# Side-chain swaps in an antibody Fv designed against a TGS domain-containing protein

Target, TGS domain-containing protein: MRQSIFHFLDIIRTYSKVPGKKPEFNNPFALKKGTTVSEMARAVHKDFVEKFKYARVWRKDSLYQGQSVNRDFVLEDGDVVELHI

Starting Fv, numbered sequentially along each chain: VH: QVQLVQSGAEVKETGESLNISCKVSGNSYTVPYVSWVRQMPGNGLEWMGRIDILDSDTNYRPSFQGHVTISADKSTSTAYLQWRSLKASDTAMYYCAREFTRYLSSNTLYDTLDIWGQGTMVTVSS VL: EIVMTQSPLTLPVTPGAPASISCRSSQSLVFSNGENYLDWYLQKPGQSPQLLIYLASKRFSGVPDRFSGSGSGTDFTLKISRVEAEDVGVYYCMQNLEEFDFGQGTRLEIK

Here is the predicted structure of the unmutated complex.
Amino acid sequence: MRQSIFHFLDIIRTYSKVPGKKPEFNNPFALKKGTTVSEMARAVHKDFVEKFKYARVWRKDSLYQGQSVNRDFVLEDGDVVELHI
Amino acid sequence: QVQLVQSGAEVKETGESLNISCKVSGNSYTVPYVSWVRQMPGNGLEWMGRIDILDSDTNYRPSFQGHVTISADKSTSTAYLQWRSLKASDTAMYYCAREFTRYLSSNTLYDTLDIWGQGTMVTVSS
Amino acid sequence: EIVMTQSPLTLPVTPGAPASISCRSSQSLVFSNGENYLDWYLQKPGQSPQLLIYLASKRFSGVPDRFSGSGSGTDFTLKISRVEAEDVGVYYCMQNLEEFDFGQGTRLEIK
Repeated sequence: MRQSIFHFLDIIRTYSKVPGKKPEFNNPFALKKGTTVSEMARAVHKDFVEKFKYARVWRKDSLYQGQSVNRDFVLEDGDVVELHI
Repeated sequence: QVQLVQSGAEVKETGESLNISCKVSGNSYTVPYVSWVRQMPGNGLEWMGRIDILDSDTNYRPSFQGHVTISADKSTSTAYLQWRSLKASDTAMYYCAREFTRYLSSNTLYDTLDIWGQGTMVTVSS
Repeated sequence: EIVMTQSPLTLPVTPGAPASISCRSSQSLVFSNGENYLDWYLQKPGQSPQLLIYLASKRFSGVPDRFSGSGSGTDFTLKISRVEAEDVGVYYCMQNLEEFDFGQGTRLEIK
């Protein structure tokens, strides 16, 4: 548990959102701290990295409220990501 | 501040084509979607559809699909509503509005039409 | 599509009096997060619609506290505690659970 707790602190939870639909907060992606949007895109589907155009990100208590970001954008805990493929 | 500025009023005849515009000015990077809303004379508001200006991803209310075309030019941050052949029943006020989505709490992403254009009156005579 | 039904369609009010507008949806507007996706708009004469209330009960920025929203599921109410002359116009409810559907509008008039 203590080593698992340490790993827990290095893990972020992000959520995917389909364009035009509300996000499903019941299906988080568990990612390592420092994960980029393109790395999350691979976790959603293996082909999404190659097809990636841009993403929109919502982040609590921030200026990111649907702002478009590129593939190397670093995600944070709680981020909602809308992938545009 | 974000503003939506629409093209001017139009007087047209049945069968003519028309393209009206909605330019997003100010901090346009915070405008993920633009919606079009129709208000026929003496009637209420009807959502027609929306577009993502960045990739032109478009959704229509089914009753408007095939009857109008929604498009965008991301280089000018402008959305368009287009008719190939106008009918008298197309006479209405047309609004564009920003669909803005805000992260309000740990489980709430809220969509709203918070900023509206001034409207474009379209009059179609036979 | 979700049918939104407002009542009354015309509401004459004495200045300073309270007003109440009802909105009913053909299906529940509750999303899986427990929130009610129902907004209220005011369209003043000659103007574009403006947002008043979101998520059934939350006042949008700059909206006076005499406006309040309540209700859940399929039944919602907009209340104005004391109607002022500037409140004249057409009030619309709008569901935003699945795209957007407006009610038919309630015209508020000063008598």

All structures and binding effects here are computed predictions that experiments would have to confirm.

## Heavy-chain loops at the target's strands

The first step combined heavy-chain D55→M and T101→M. D55 had hydrogen-bonded to target Y54 and H84, while T101 lay against target W58 and bonded to it through the backbone. Predicted binding was reduced. M101 preserved the W58 contacts, but M55 only rested against Y54, making the lost hydrogen bonds the likelier cause.

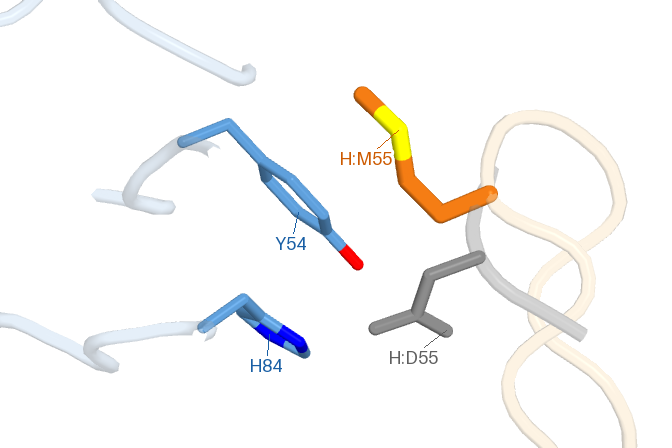
Heavy-chain D55→M beside target Y54 and H84, with the old side chain gray, the new one orange and target residues blue. Here and below, any dashes link polar atoms that lie close in one sampled model; the text goes by what most predictions agree on, which may be fewer bonds.

Heavy-chain R50→S was next paired with Y103→N. R50 had only grazed target G20, whereas Y103 nestled among target F25, W58, R59, K60 and V80 and hydrogen-bonded to Q65 and the G78 backbone. The variant was predicted to bind more weakly. S50 made no lasting contact, and N103 gave up F25, R59 and V80. Its hydrogen bonds to the target backbone probably could not replace that nonpolar contact.

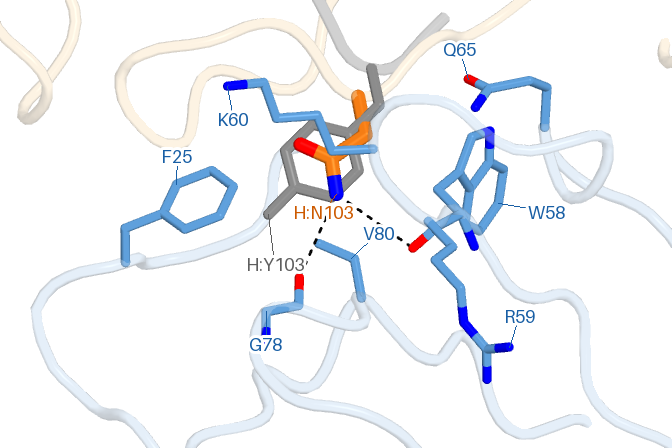
Heavy-chain Y103→N among target F25, W58, R59, K60, Q65, G78 and V80.

Heavy-chain D52→Y and N107→L followed. D52 had formed a salt bridge with target R56 and a hydrogen bond with Y54, despite lying near the like-charged E82; N107 touched target F25. The pair was predicted to be deleterious. L107 stayed on F25, and Y52 met Y54, R56 and H84, hydrogen-bonding to R56. Losing the salt bridge, along with heavy-chain D55's packing against target Y54, may have outweighed these contacts.

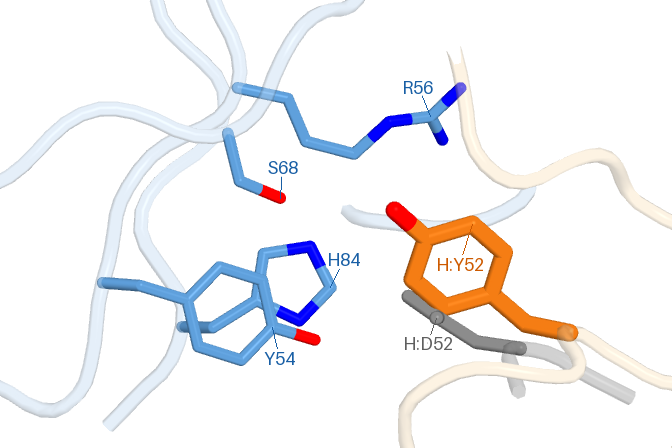
Heavy-chain D52→Y near target Y54, R56, S68 and H84.

## CDR-L1 and CDR-H3 at the target's loops

Light-chain F31→Y added a hydroxyl to a ring that leaned on target K22. Predicted binding was essentially unchanged, so the parent sequence stood. Y31 kept that contact and hydrogen-bonded to the target P23 backbone, a gain perhaps offset by the cost of displacing water.

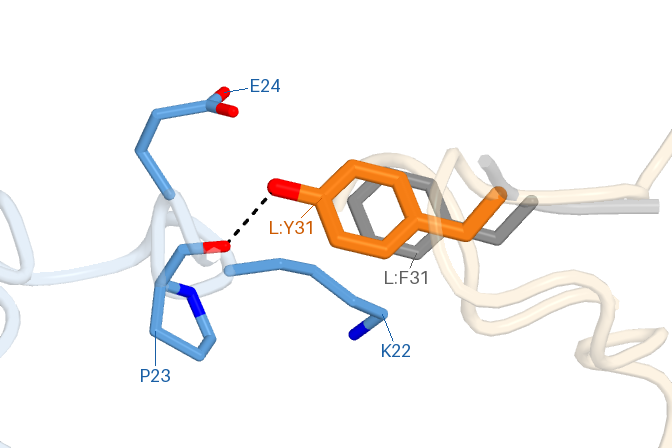
Light-chain F31→Y beside target K22, P23 and E24.

Heavy-chain Y103→E replaced the ring lying between target F25, W58 and V80, while S106→W enlarged a heavy-chain residue with no steady contact. The result was a poorer predicted binder. E103 held only target K60 and Q65, and W106 merely brushed K60. A carboxylate appeared ill suited to this largely hydrophobic pocket, even with a lysine nearby.

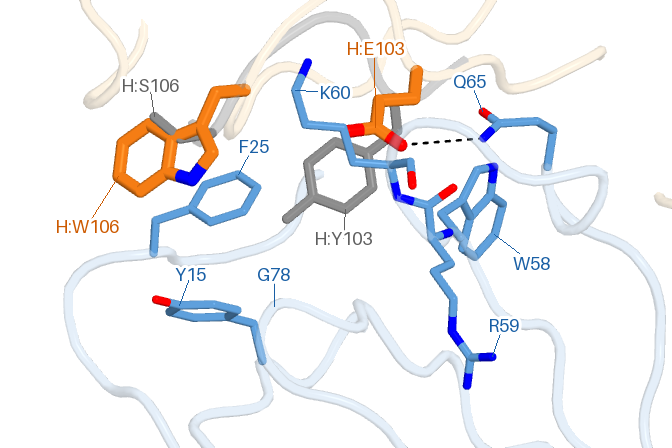
Heavy-chain Y103→E and S106→W with target Y15, F25, W58, R59, K60, Q65 and G78.

Heavy-chain Y103→S, at the same pocket, came with light-chain L97→T, at a residue skimming target K22. These swaps were expected to hurt. T97 remained marginal, and S103 retained just the backbone bond to target Q65. The vacated pocket probably cost more than a new hydrogen bond from light-chain N96 to target K22 returned.

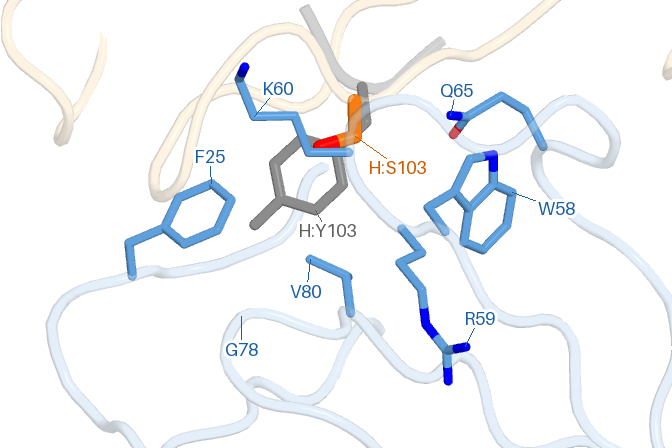
Heavy-chain Y103→S among target F25, W58, R59, K60, Q65, G78 and V80.

Light-chain S32→N altered a residue in faint contact with target E24. The swap was predicted to be neutral and was not kept. N32 only grazed target E24 and N26, consistent with a peripheral position.

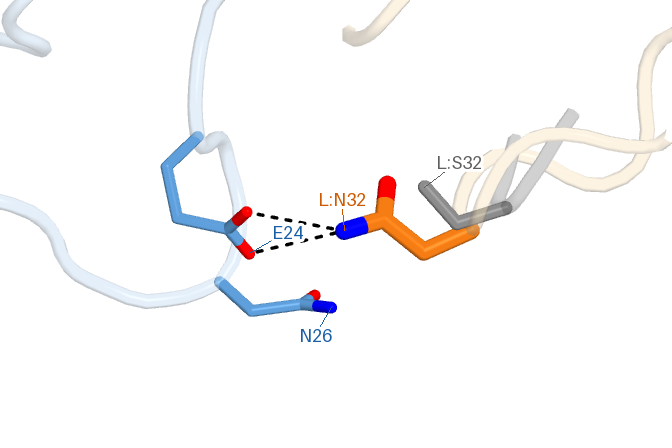
Light-chain S32→N near target E24 and N26.

## Heavy-chain contacts around target R56 and W58

Heavy-chain L54→M and R102→H were tested together. L54 had rested on target Y54 and R56, and R102 lightly touched target W58 and Q65. Predicted binding stayed about level, leaving the parent sequence in place. M54 kept Y54 and H102 still brushed Q65, suggesting that the contacts given up mattered little.

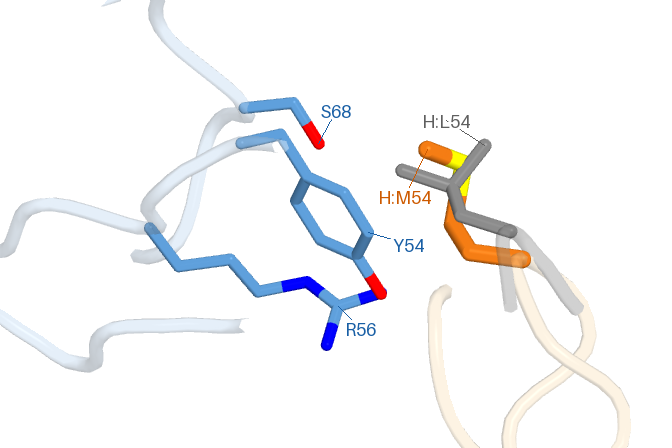
Heavy-chain L54→M near target Y54, R56 and S68.

Heavy-chain Y103→P changed the residue in the target's F25, W58 and V80 pocket on its own. The design was predicted to bind more weakly. P103 touched target W58, R59, K60 and Q65 but missed F25 and V80. Proline's short reach and lack of a backbone NH plausibly explained this, since the hydrogen bonds to Q65 and G78 also vanished.

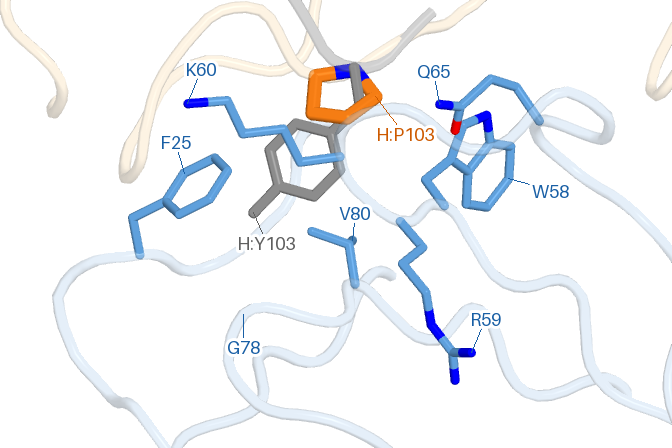
Heavy-chain Y103→P among target F25, W58, R59, K60, Q65, G78 and V80.

Heavy-chain Y33→V removed a ring that hydrogen-bonded to target E82. Predicted binding was improved, and the variant became the parent sequence. V33 scarcely reached target R56, but the heavy-chain V31 backbone now bonded to that arginine. Heavy-chain P32 lost its R56 contact, and D52 its bond to target Y54. The smaller residue may have let CDR-H1 settle differently, though the contacts alone did not explain the gain.

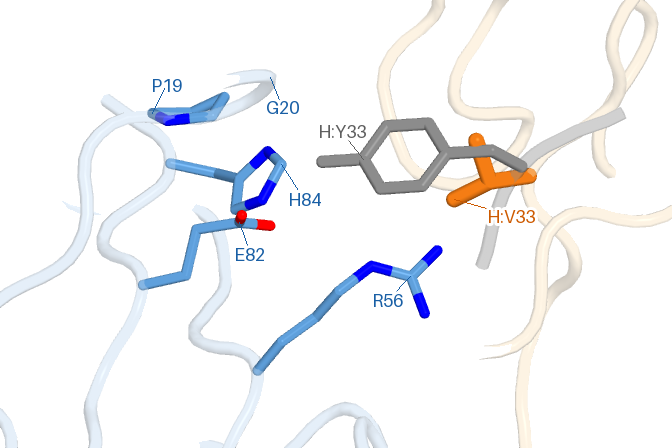
Heavy-chain Y33→V near target P19, G20, R56, E82 and H84.

Heavy-chain Y103→L was then combined with L109→W. Y103 had occupied the pocket by target F25, while L109 lay against target K17, P23, W58 and V80. The variant was predicted to bind more tightly, and both swaps were carried forward. L103 retained F25, W58, V80 and the backbone bond to Q65; W109 left V80 but added K22 and F25. Nearby, heavy-chain R50 and R102 settled against target G20 and Q65, respectively, as F100 left Q65. A compact hydrophobe beside a broad indole probably fitted this surface better, although neither swap was tested alone.

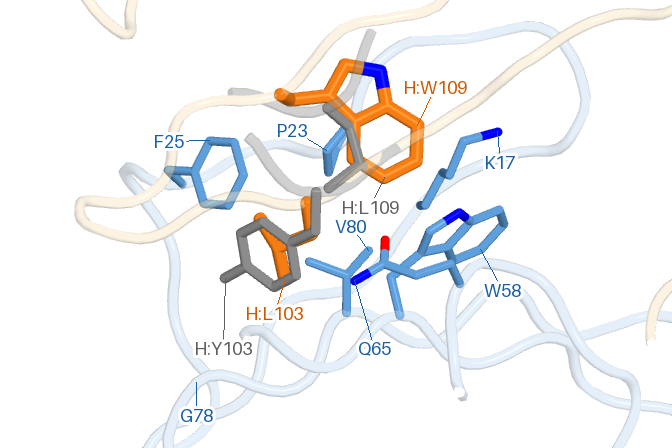
Heavy-chain Y103→L and L109→W with target K17, P23, F25, W58, Q65, G78 and V80.

## CDR-L1, CDR-H2 and CDR-H3 around the interface

Light-chain F31→Y, at the ring against target K22, returned alongside heavy-chain Y110→V, at a residue without steady target contact. The pair was predicted to be beneficial and entered the parent sequence. Y31 again bonded to the target P23 backbone, V110 stayed off the target, and heavy-chain T30 gained contact with target G66. Because F31→Y alone had been predicted neutral, an indirect effect of V110 on loop shape was plausible, but the background had also changed.

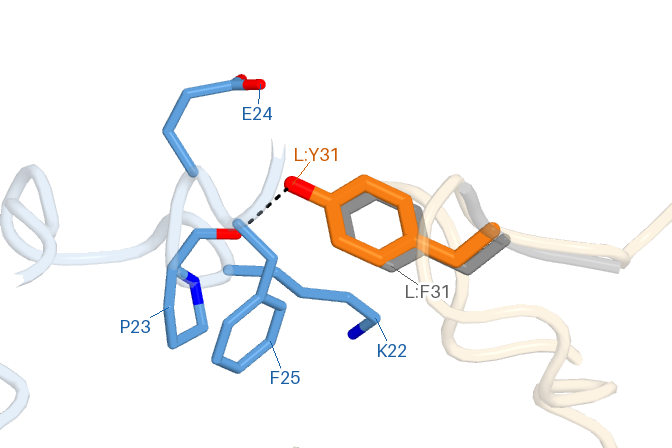
Light-chain F31→Y beside target K22, P23, E24 and F25.

Heavy-chain L54→Q replaced a leucine that now contacted only target Y54. Predicted binding was about the same, and leucine was retained. Q54 lay against the same ring, as methionine had, suggesting that the site accepted polar and nonpolar side chains.

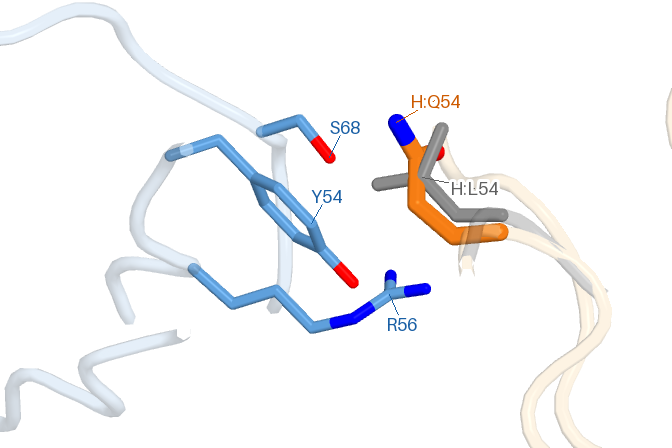
Heavy-chain L54→Q near target Y54, R56 and S68.

Heavy-chain T101→F accompanied light-chain S32→A. T101 had lain against target W58 and hydrogen-bonded to it, while S32 just reached target N26. The swaps were expected neither to help nor to hurt and were not adopted. A32 remained peripheral, and F101 covered W58 without the hydrogen bond, its larger surface perhaps compensating.

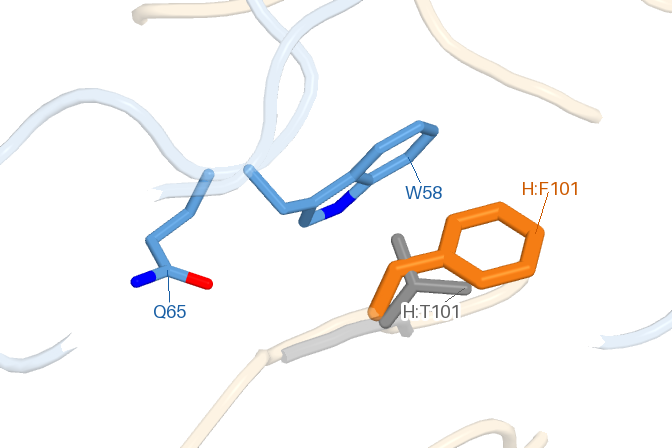
Heavy-chain T101→F beside target W58 and Q65.

Heavy-chain L103→F was paired with W109→L. L103 had contacted target F25, W58, K60, V80 and Q65, and W109 spanned target K17, K22, P23, F25 and W58. This was a far poorer predicted binder. Neither new residue reached F25, F103 lacked the backbone bond to Q65, and L109 lost K22. Heavy-chain R50 and R102 also loosened from the target. The loss supported the importance of the leucine and tryptophan pair without separating their contributions.

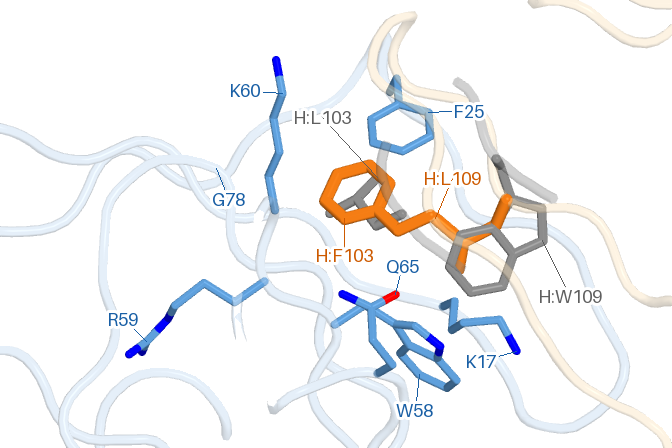
Heavy-chain L103→F and W109→L with target K17, F25, W58, R59, K60, Q65 and G78.

## The resulting interface

The best design carried heavy-chain Y33→V, Y103→L, L109→W and Y110→V with light-chain F31→Y. It was predicted to bind far more tightly than the starting Fv, with a confidently modelled interface.

Its sequence: VH: QVQLVQSGAEVKETGESLNISCKVSGNSYTVPVVSWVRQMPGNGLEWMGRIDILDSDTNYRPSFQGHVTISADKSTSTAYLQWRSLKASDTAMYYCAREFTRLLSSNTWVDTLDIWGQGTMVTVSS VL: EIVMTQSPLTLPVTPGAPASISCRSSQSLVYSNGENYLDWYLQKPGQSPQLLIYLASKRFSGVPDRFSGSGSGTDFTLKISRVEAEDVGVYYCMQNLEEFDFGQGTRLEIK

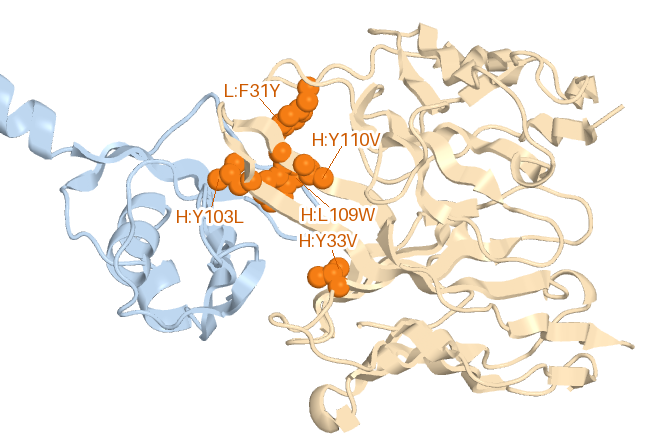
The final complex, with the target pale blue, the Fv pale orange and side chains differing from the start as orange spheres.

The predictions favored hydrophobic coverage of target F25, W58 and V80, best supplied by leucine at heavy-chain 103 together with tryptophan at 109. They also favored keeping heavy-chain D52 for its salt bridge to target R56 and D55 for its hydrogen bonds to target Y54 and H84, although both were changed only in paired swaps. Valine was preferred to tyrosine at heavy-chain 33, while valine at heavy-chain 110 and tyrosine at light-chain 31 were favored as a pair.

Target K22 was held by that tyrosine, by light-chain Y37 and N96, and by a salt bridge from heavy-chain D111, the latter three untested. Heavy-chain 54, 101 and 102 and light-chain 32 appeared more tolerant. The predictions argued against small polar residues, glutamate or proline at heavy-chain 103, and against combining phenylalanine there with leucine at 109.